Designing a minibinder for a peptidylprolyl isomerase

How does a small protein grip a hydrophobic pocket whose rim is largely loops? It has to bury nonpolar surface while finding partners for the backbone groups and charges it takes out of water. That is the problem posed by our target, a peptidylprolyl isomerase.

Here is the target sequence: MRLSSVSAAITLLLASVSALDKPLDIHIEHSTECSRKSARGDKVEVHYRGTLAADGSEFDASYNRGTPLSFHVGKGQVIKGWDEGLLDMCPGDKRRLTIQPEWGYGAKGMGPIPANSVLVFETELVGIAGVKRDEL

And here is our starting minibinder, 68 residues long: QLIFPINWGSFTPEELLKMIKENGLDVELYIKALKIFAENEVESGGDPEDIKELYKYYKELKELYKKQ

Predicted complex (target, then binder):
Amino acid sequence: MRLSSVSAAITLLLASVSALDKPLDIHIEHSTECSRKSARGDKVEVHYRGTLAADGSEFDASYNRGTPLSFHVGKGQVIKGWDEGLLDMCPGDKRRLTIQPEWGYGAKGMGPIPANSVLVFETELVGIAGVKRDEL
Amino acid sequence: QLIFPINWGSFTPEELLKMIKENGLDVELYIKALKIFAENEVESGGDPEDIKELYKYYKELKELYKKQ
Repeated sequence: MRLSSVSAAITLLLASVSALDKPLDIHIEHSTECSRKSARGDKVEVHYRGTLAADGSEFDASYNRGTPLSFHVGKGQVIKGWDEGLLDMCPGDKRRLTIQPEWGYGAKGMGPIPANSVLVFETELVGIAGVKRDEL
Repeated sequence: QLIFPINWGSFTPEELLKMIKENGLDVELYIKALKIFAENEVESGGDPEDIKELYKYYKELKELYKKQ
């Protein structure tokens, strides 16, 4: 199969438009430099505060428990908006994730989260398992 | 009623219980949230086979928790 310059350009443009339609908005609040950023499969520790976009009400916060949430990012252990939104972070980085229902809890919701909820997460990458701070 | 961003469907009941407990999360609240989710699927006319699997999962998780 031959890829021409015109065909490749058209494919890239369409892919870019499709990527812009993703149900995830990432706002970088704090960014640092490090030699090792979070990647799919990493066991990460994340502090967060989750609110409903509709009224600003808080539905969860790791800060209230005093410990970050620990999980393997990019492996489907968390909602899709987190699996995609917490990649390429240095420990100490902070991001606000605005997640449409499609990458959150969908049209059905979950417990106190209503159907079709847009979610806002203030997140902080606390650490990556096996990665020391002085390797940053 | 706290809901954390965990995707319950990617875990067996045993794995989910372990992850919730390791993170110091309230297992009873999560079990309650899954029950409510299953009830909402019934009310909205969801796929009967998906609802059956959801209730099976819920019951297994609840039984494992009782044995702790």

The target's pocket is lined by Tyr48, Leu69, Ile79, Trp82 and Phe121. The binder lays its N-terminal loop across it, with Pro5 inside. The binder's first helix meets target Leu69 and Ser70, and its second meets the target loop carrying Lys108 and Met110. Every structure and every effect on binding here is a computational judgment, not a measurement.

We begin with L2P/I3V/F4P/F37H, which our model estimates greatly boosts binding, so it becomes the running best. Binder Ile3 only grazes the target, whereas Val3 makes a backbone hydrogen bond with target Phe59 and rests against Met110, Pro112 and Ile113. Binder Pro4 keeps a backbone bond to target Tyr105 but gives up the one to Asp60. The binder's Pro2 makes only light contact, His37 retains the old partners, and Tyr30, Leu34 and Ile36 now reach target Met110 or Gly111. The prolines may stiffen the loop into a useful shape, though this design alone cannot apportion credit.

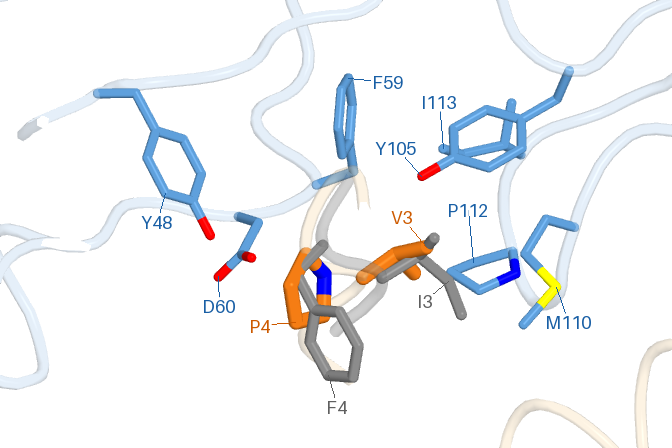
I3V and F4P near target Phe59, Tyr105 and Met110, with old side chains gray, new ones orange and target residues blue. Here and below, any dashes link polar atoms that lie close in one sampled model; a bond that most other predictions lack is treated as absent in the text.

Q1N/P5L/N7W/E41K may render the binder far less potent than the running best, by our prediction. No reliable pose emerges, so we have only the old contacts to reason from. Binder Pro5 fills the pocket, Asn7 hydrogen-bonds to target Gly76, and Glu41 lies against target Lys108, which could repel a lysine. Disturbing any of these might be costly.

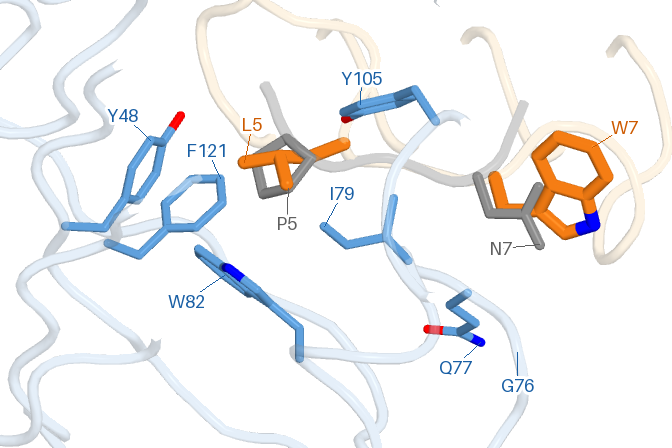
P5L and N7W with target Tyr48, Gly76, Gln77 and Trp82.

We assess Q1Y/V3R/N7Y/I36N; the binder is predicted to underperform the running best by a wide margin. Binder Arg3 loses valine's bond to target Phe59 and its contact with Pro112 and Ile113, a nonpolar patch that probably suits a long, charged side chain poorly. Binder Tyr7 drops the bond to target Gly76, and Asn36 lets go of target Gly111.

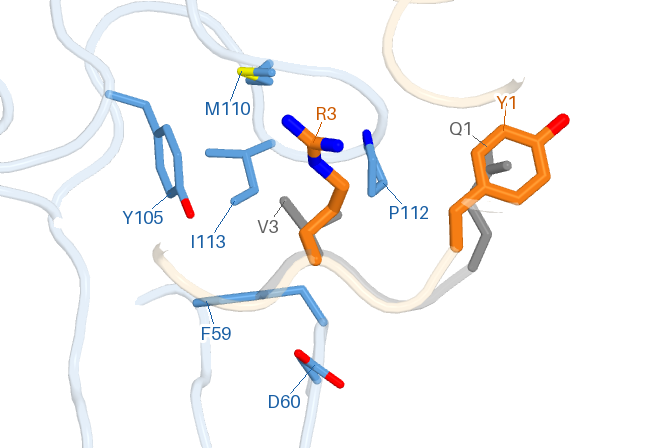
V3R and Q1Y with target Phe59, Asp60, Pro112 and Ile113.

So here's the deal with the N23V variant: it is predicted to bind much worse. Binder Asn23, in the first helix, sits against target Leu69 and Ser70 and hydrogen-bonds to the Ser70 backbone. Valine's side chain cannot make that bond, and its branching is awkward in helices. The variant has no dependable pose, so these reasons are inferences, but the loss belongs to this one edit.

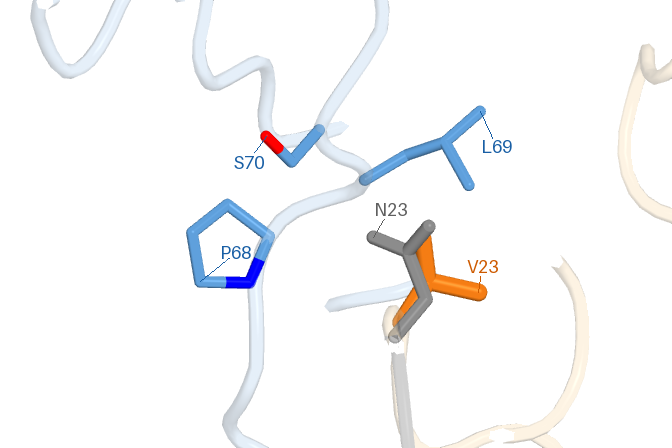
N23V beside target Pro68, Leu69 and Ser70.

In the modelled complex, the G9E variant binds more favorably than the running best, and we carry it forward. Neither glycine nor glutamate at this binder loop position holds a steady contact with the target, so the contacts do not explain the gain.

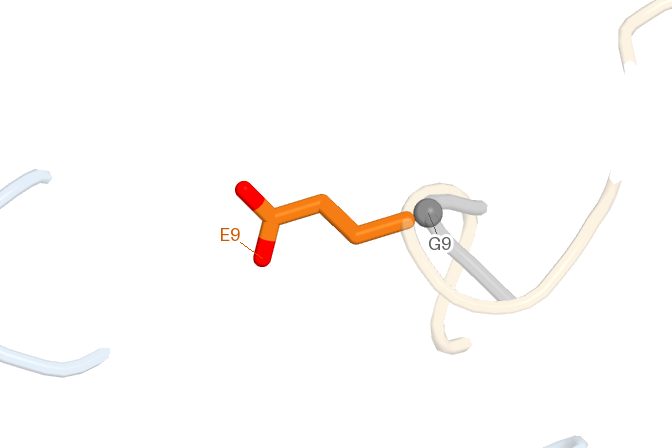
G9E, with no target residue near enough to draw.

For N7D/W8H/Y30F/L34K, our model estimates sharply diminished binding. Binder Asp7 keeps its backbone bond with target Gln77 but loses the bond to Gly76, plausibly because aspartate lacks asparagine's hydrogen donor. Binder His8 still touches target Met110, while Phe30 and Lys34 no longer do. The salt bridge from binder Asp50 to target Lys108 also goes.

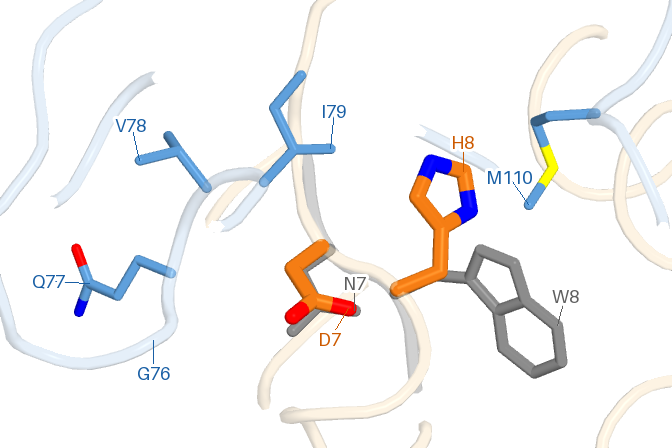
N7D and W8H with target Gly76, Gln77 and Met110.

P5A/W8Y/L25V/E41D is expected to leave the binder far less potent than the running best. Binder Ala5 still reaches target Ile79 and Trp82 but misses Tyr48, Leu69 and Phe121, which suggests an underfilled pocket. Binder Tyr8 loses target Met110, while Val25 stays on target Arg65. Binder Asp41 gains a salt bridge to target Lys108 as binder Asp50 loses its own.

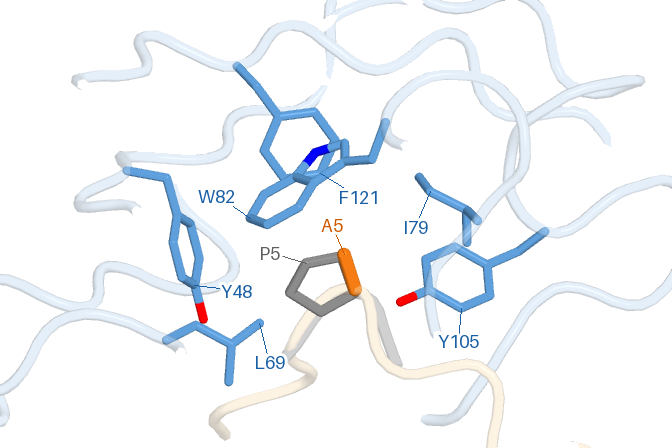
P5A among target Tyr48, Leu69, Ile79, Trp82 and Phe121.

We assess P4L; the prediction puts it far below the running best. Both residues make the backbone bond to target Tyr105. Yet binder Tyr30, Leu34 and Ile36 lose their hold on target Met110 and Gly111, the very contacts that arrive together with Pro4 in our first design. I infer that proline's constrained backbone helps seat the rest of the binder.

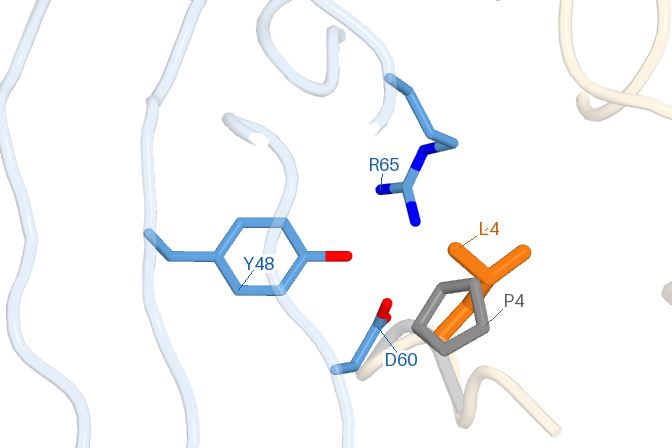
P4L near target Tyr48, Asp60 and Arg65.

Here's the deal with P2S/F11R/M19L/L25A: predicted binding is much worse. In the running best, binder Phe11, Met19 and Leu25 lean on target Gln77, Phe71 and Arg65, respectively, and binder Pro2 skims the surface. A looser loop or poorer packing could be responsible, but without a trustworthy pose we cannot tell.

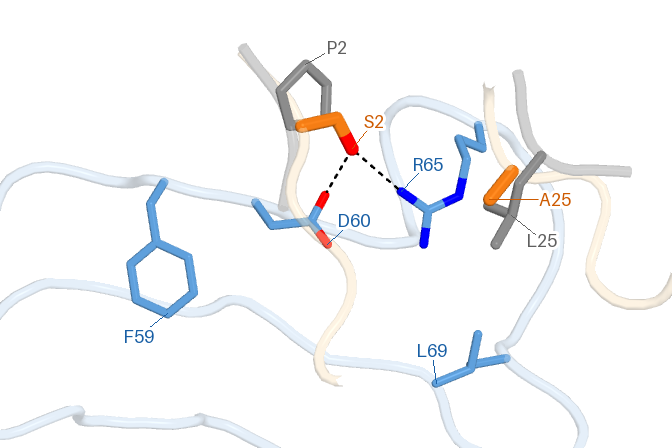
P2S and L25A with target Phe59, Asp60, Arg65 and Leu69.

In the computed complex, V3I/M19Q binds about as favorably as the running best, which stays in place. Binder Ile3 keeps the bond to target Phe59 and the contact with Pro112 and Ile113, though not Met110, so valine itself is probably not essential. Binder Gln19 trades methionine's contact with target Phe71 for a hydrogen bond to the Ser70 backbone.

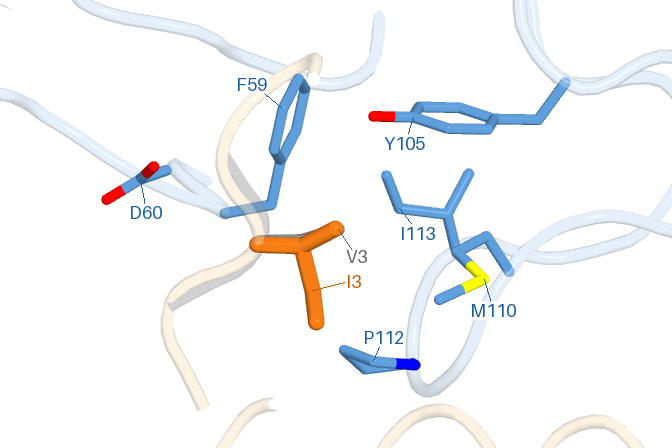
V3I with target Phe59, Met110, Pro112 and Ile113.

Our model estimates that P4L/I6V/L25E/D50E greatly diminishes binding, and it finds no convincing pose. P4L is damaging alone and may be explanation enough. The other edits alter binder Ile6, which hardly meets the target, Leu25 against target Arg65, and Asp50, which pairs with target Lys108.

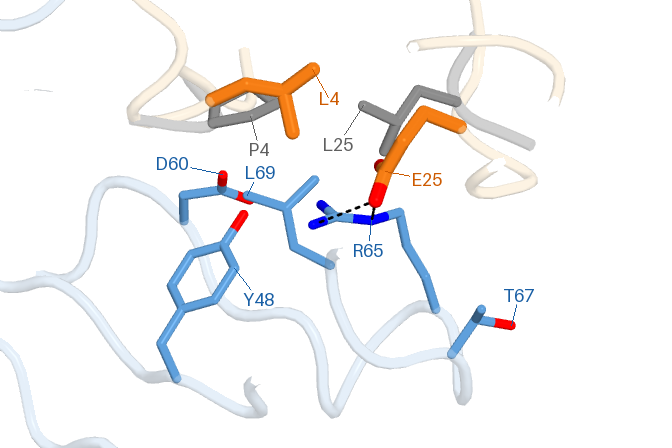
P4L and L25E near target Tyr48, Asp60, Arg65 and Leu69.

F11L/L25Y may make the binder far less potent, according to the calculation. Locally things look fine: binder Leu11 still touches target Gln77, and Tyr25 adds a hydrogen bond to target Arg65 and contact with Leu69. But the binder's Gln1 leaves target Pro112, and its Val3 and Ser10 lose their bonds to target Phe59 and Gly76. Gains on the rim may come at the cost of displacing the central loop.

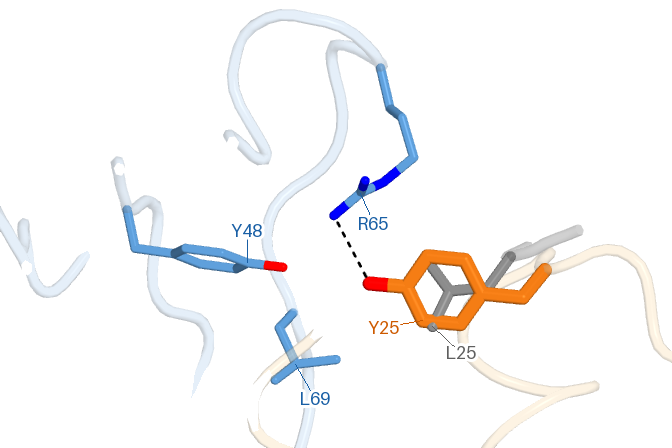
L25Y with target Tyr48, Arg65 and Leu69.

We assess M19F/G46F; the binder is predicted to outperform the running best, and both edits stay. Binder Phe19 covers target Leu69 as well as Phe71, a hydrophobic surface that should suit an aromatic ring. Binder Phe46 reaches target Lys108, where glycine has no steady contact. The binder's His37 also gains a bond to target Gly109, and its Glu41 a salt bridge to target Lys108. Either edit, or both, could be responsible.

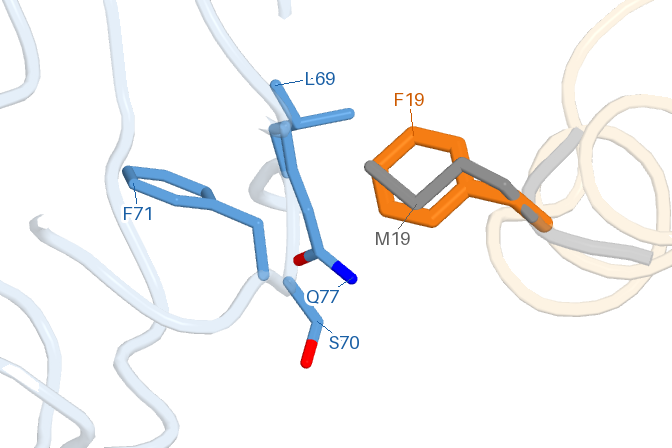
M19F with target Leu69, Ser70, Phe71 and Gln77.

So what's the deal with G24N? It is predicted to bind about the same, and we keep glycine. Binder Asn24 just brushes target Thr67, while Val3 loses contact with target Tyr105. This loop position seems too peripheral to offer much.

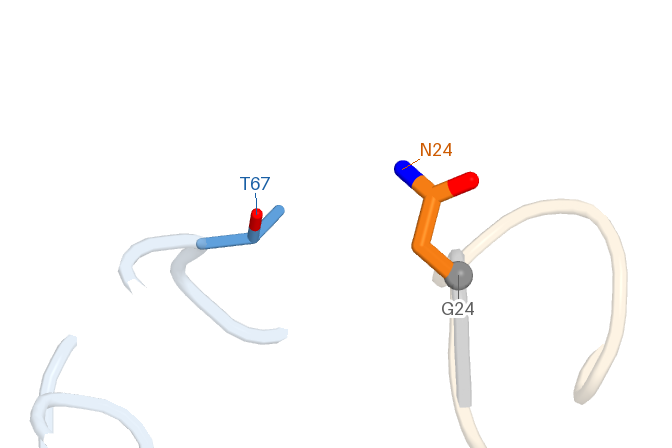
G24N beside target Thr67.

In the modelled complex, A33L/E41L binds more favorably than the running best and replaces it. Binder Leu33 settles against target Met110, which alanine scarcely reaches, although binder Tyr30 and Leu34 lose that contact and His37 loses its bond to target Gly109. Binder Leu41 gives up the salt bridge but stays against target Lys108, presumably along its hydrocarbon stem. Nonpolar packing may outweigh the lost polar bonds, though we cannot separate the edits.

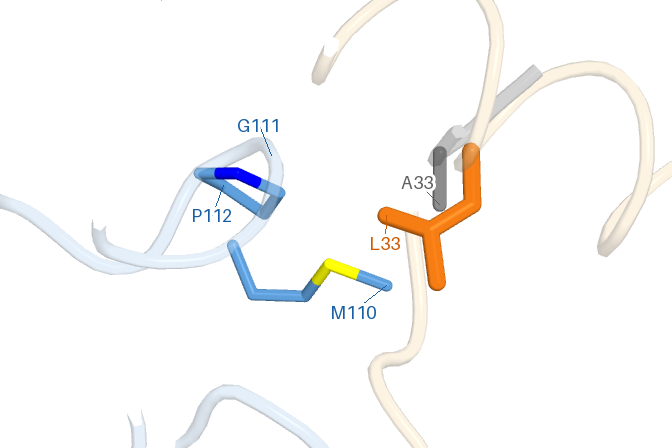
A33L with target Met110, Gly111 and Pro112.

Our model estimates that L25A/F46Y diminishes binding. Binder Ala25 no longer reaches target Arg65. Binder Tyr46 stays on target Lys108 and swaps packing against Ala107 for a hydrogen bond to its backbone, while binder Asp50 loses its salt bridge. The shortened side chain at 25 is a reasonable suspect, but it is not tested alone.

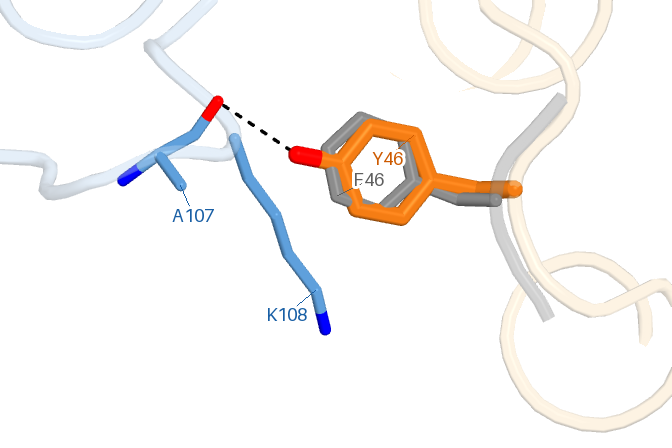
F46Y beside target Ala107 and Lys108.

F46D is expected to leave the binder about as potent as the running best, so Phe46 stays. Binder Asp46 exchanges packing against target Ala107 and Lys108 for a salt bridge to that lysine. Apparently either way of engaging it serves.

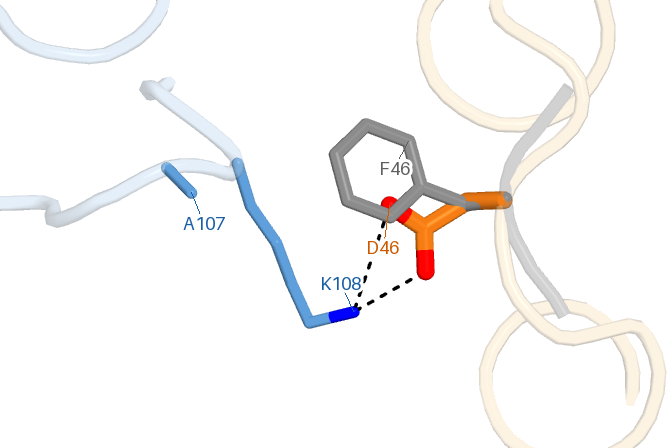
F46D beside target Ala107 and Lys108.

The best design overall therefore carries L2P/I3V/F4P/G9E/M19F/A33L/F37H/E41L/G46F. It is predicted to bind far better than the start, with a confidently modelled interface.

Here is its sequence: QPVPPINWESFTPEELLKFIKENGLDVELYIKLLKIHAENLVESGFDPEDIKELYKYYKELKELYKKQ

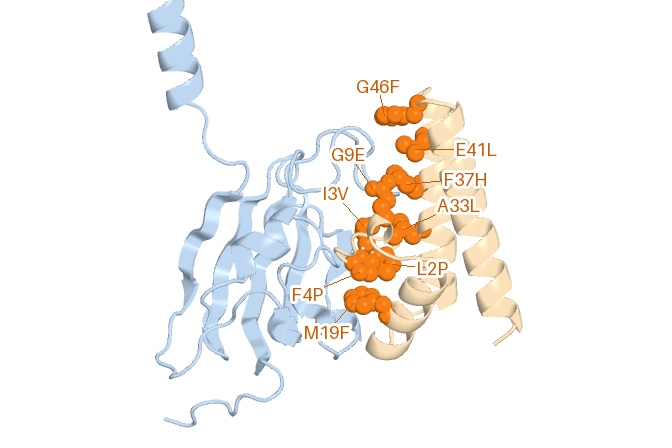
The whole final complex, with the target pale blue, the binder pale orange and side chains that differ from the start as orange spheres.

So what does this target want? The predictions favor a well-shaped binder loop, with valine or isoleucine at 3 against target Pro112 and Ile113, proline at 4, proline at 5 filling the pocket, and asparagine at 7 bonding to the target's Gly76 backbone. Beside the loop, they favor binder Asn23 bonding to target Ser70, Phe19 on target Leu69 and Phe71, and Leu25 against target Arg65. Single edits support Pro4 and Asn23, and also Glu9, whose benefit remains unexplained; the other preferences come from grouped edits.

On the other flank, the predictions favor binder leucines at 33 and 41, as a pair, against target Met110 and Lys108, and accept phenylalanine or aspartate at 46. They argue against leucine at 4 and valine at 23 and, less directly, against arginine at 3 or replacing Pro5, Asn7 or Leu25. New contacts on the rim appear worthwhile only while the central loop stays seated.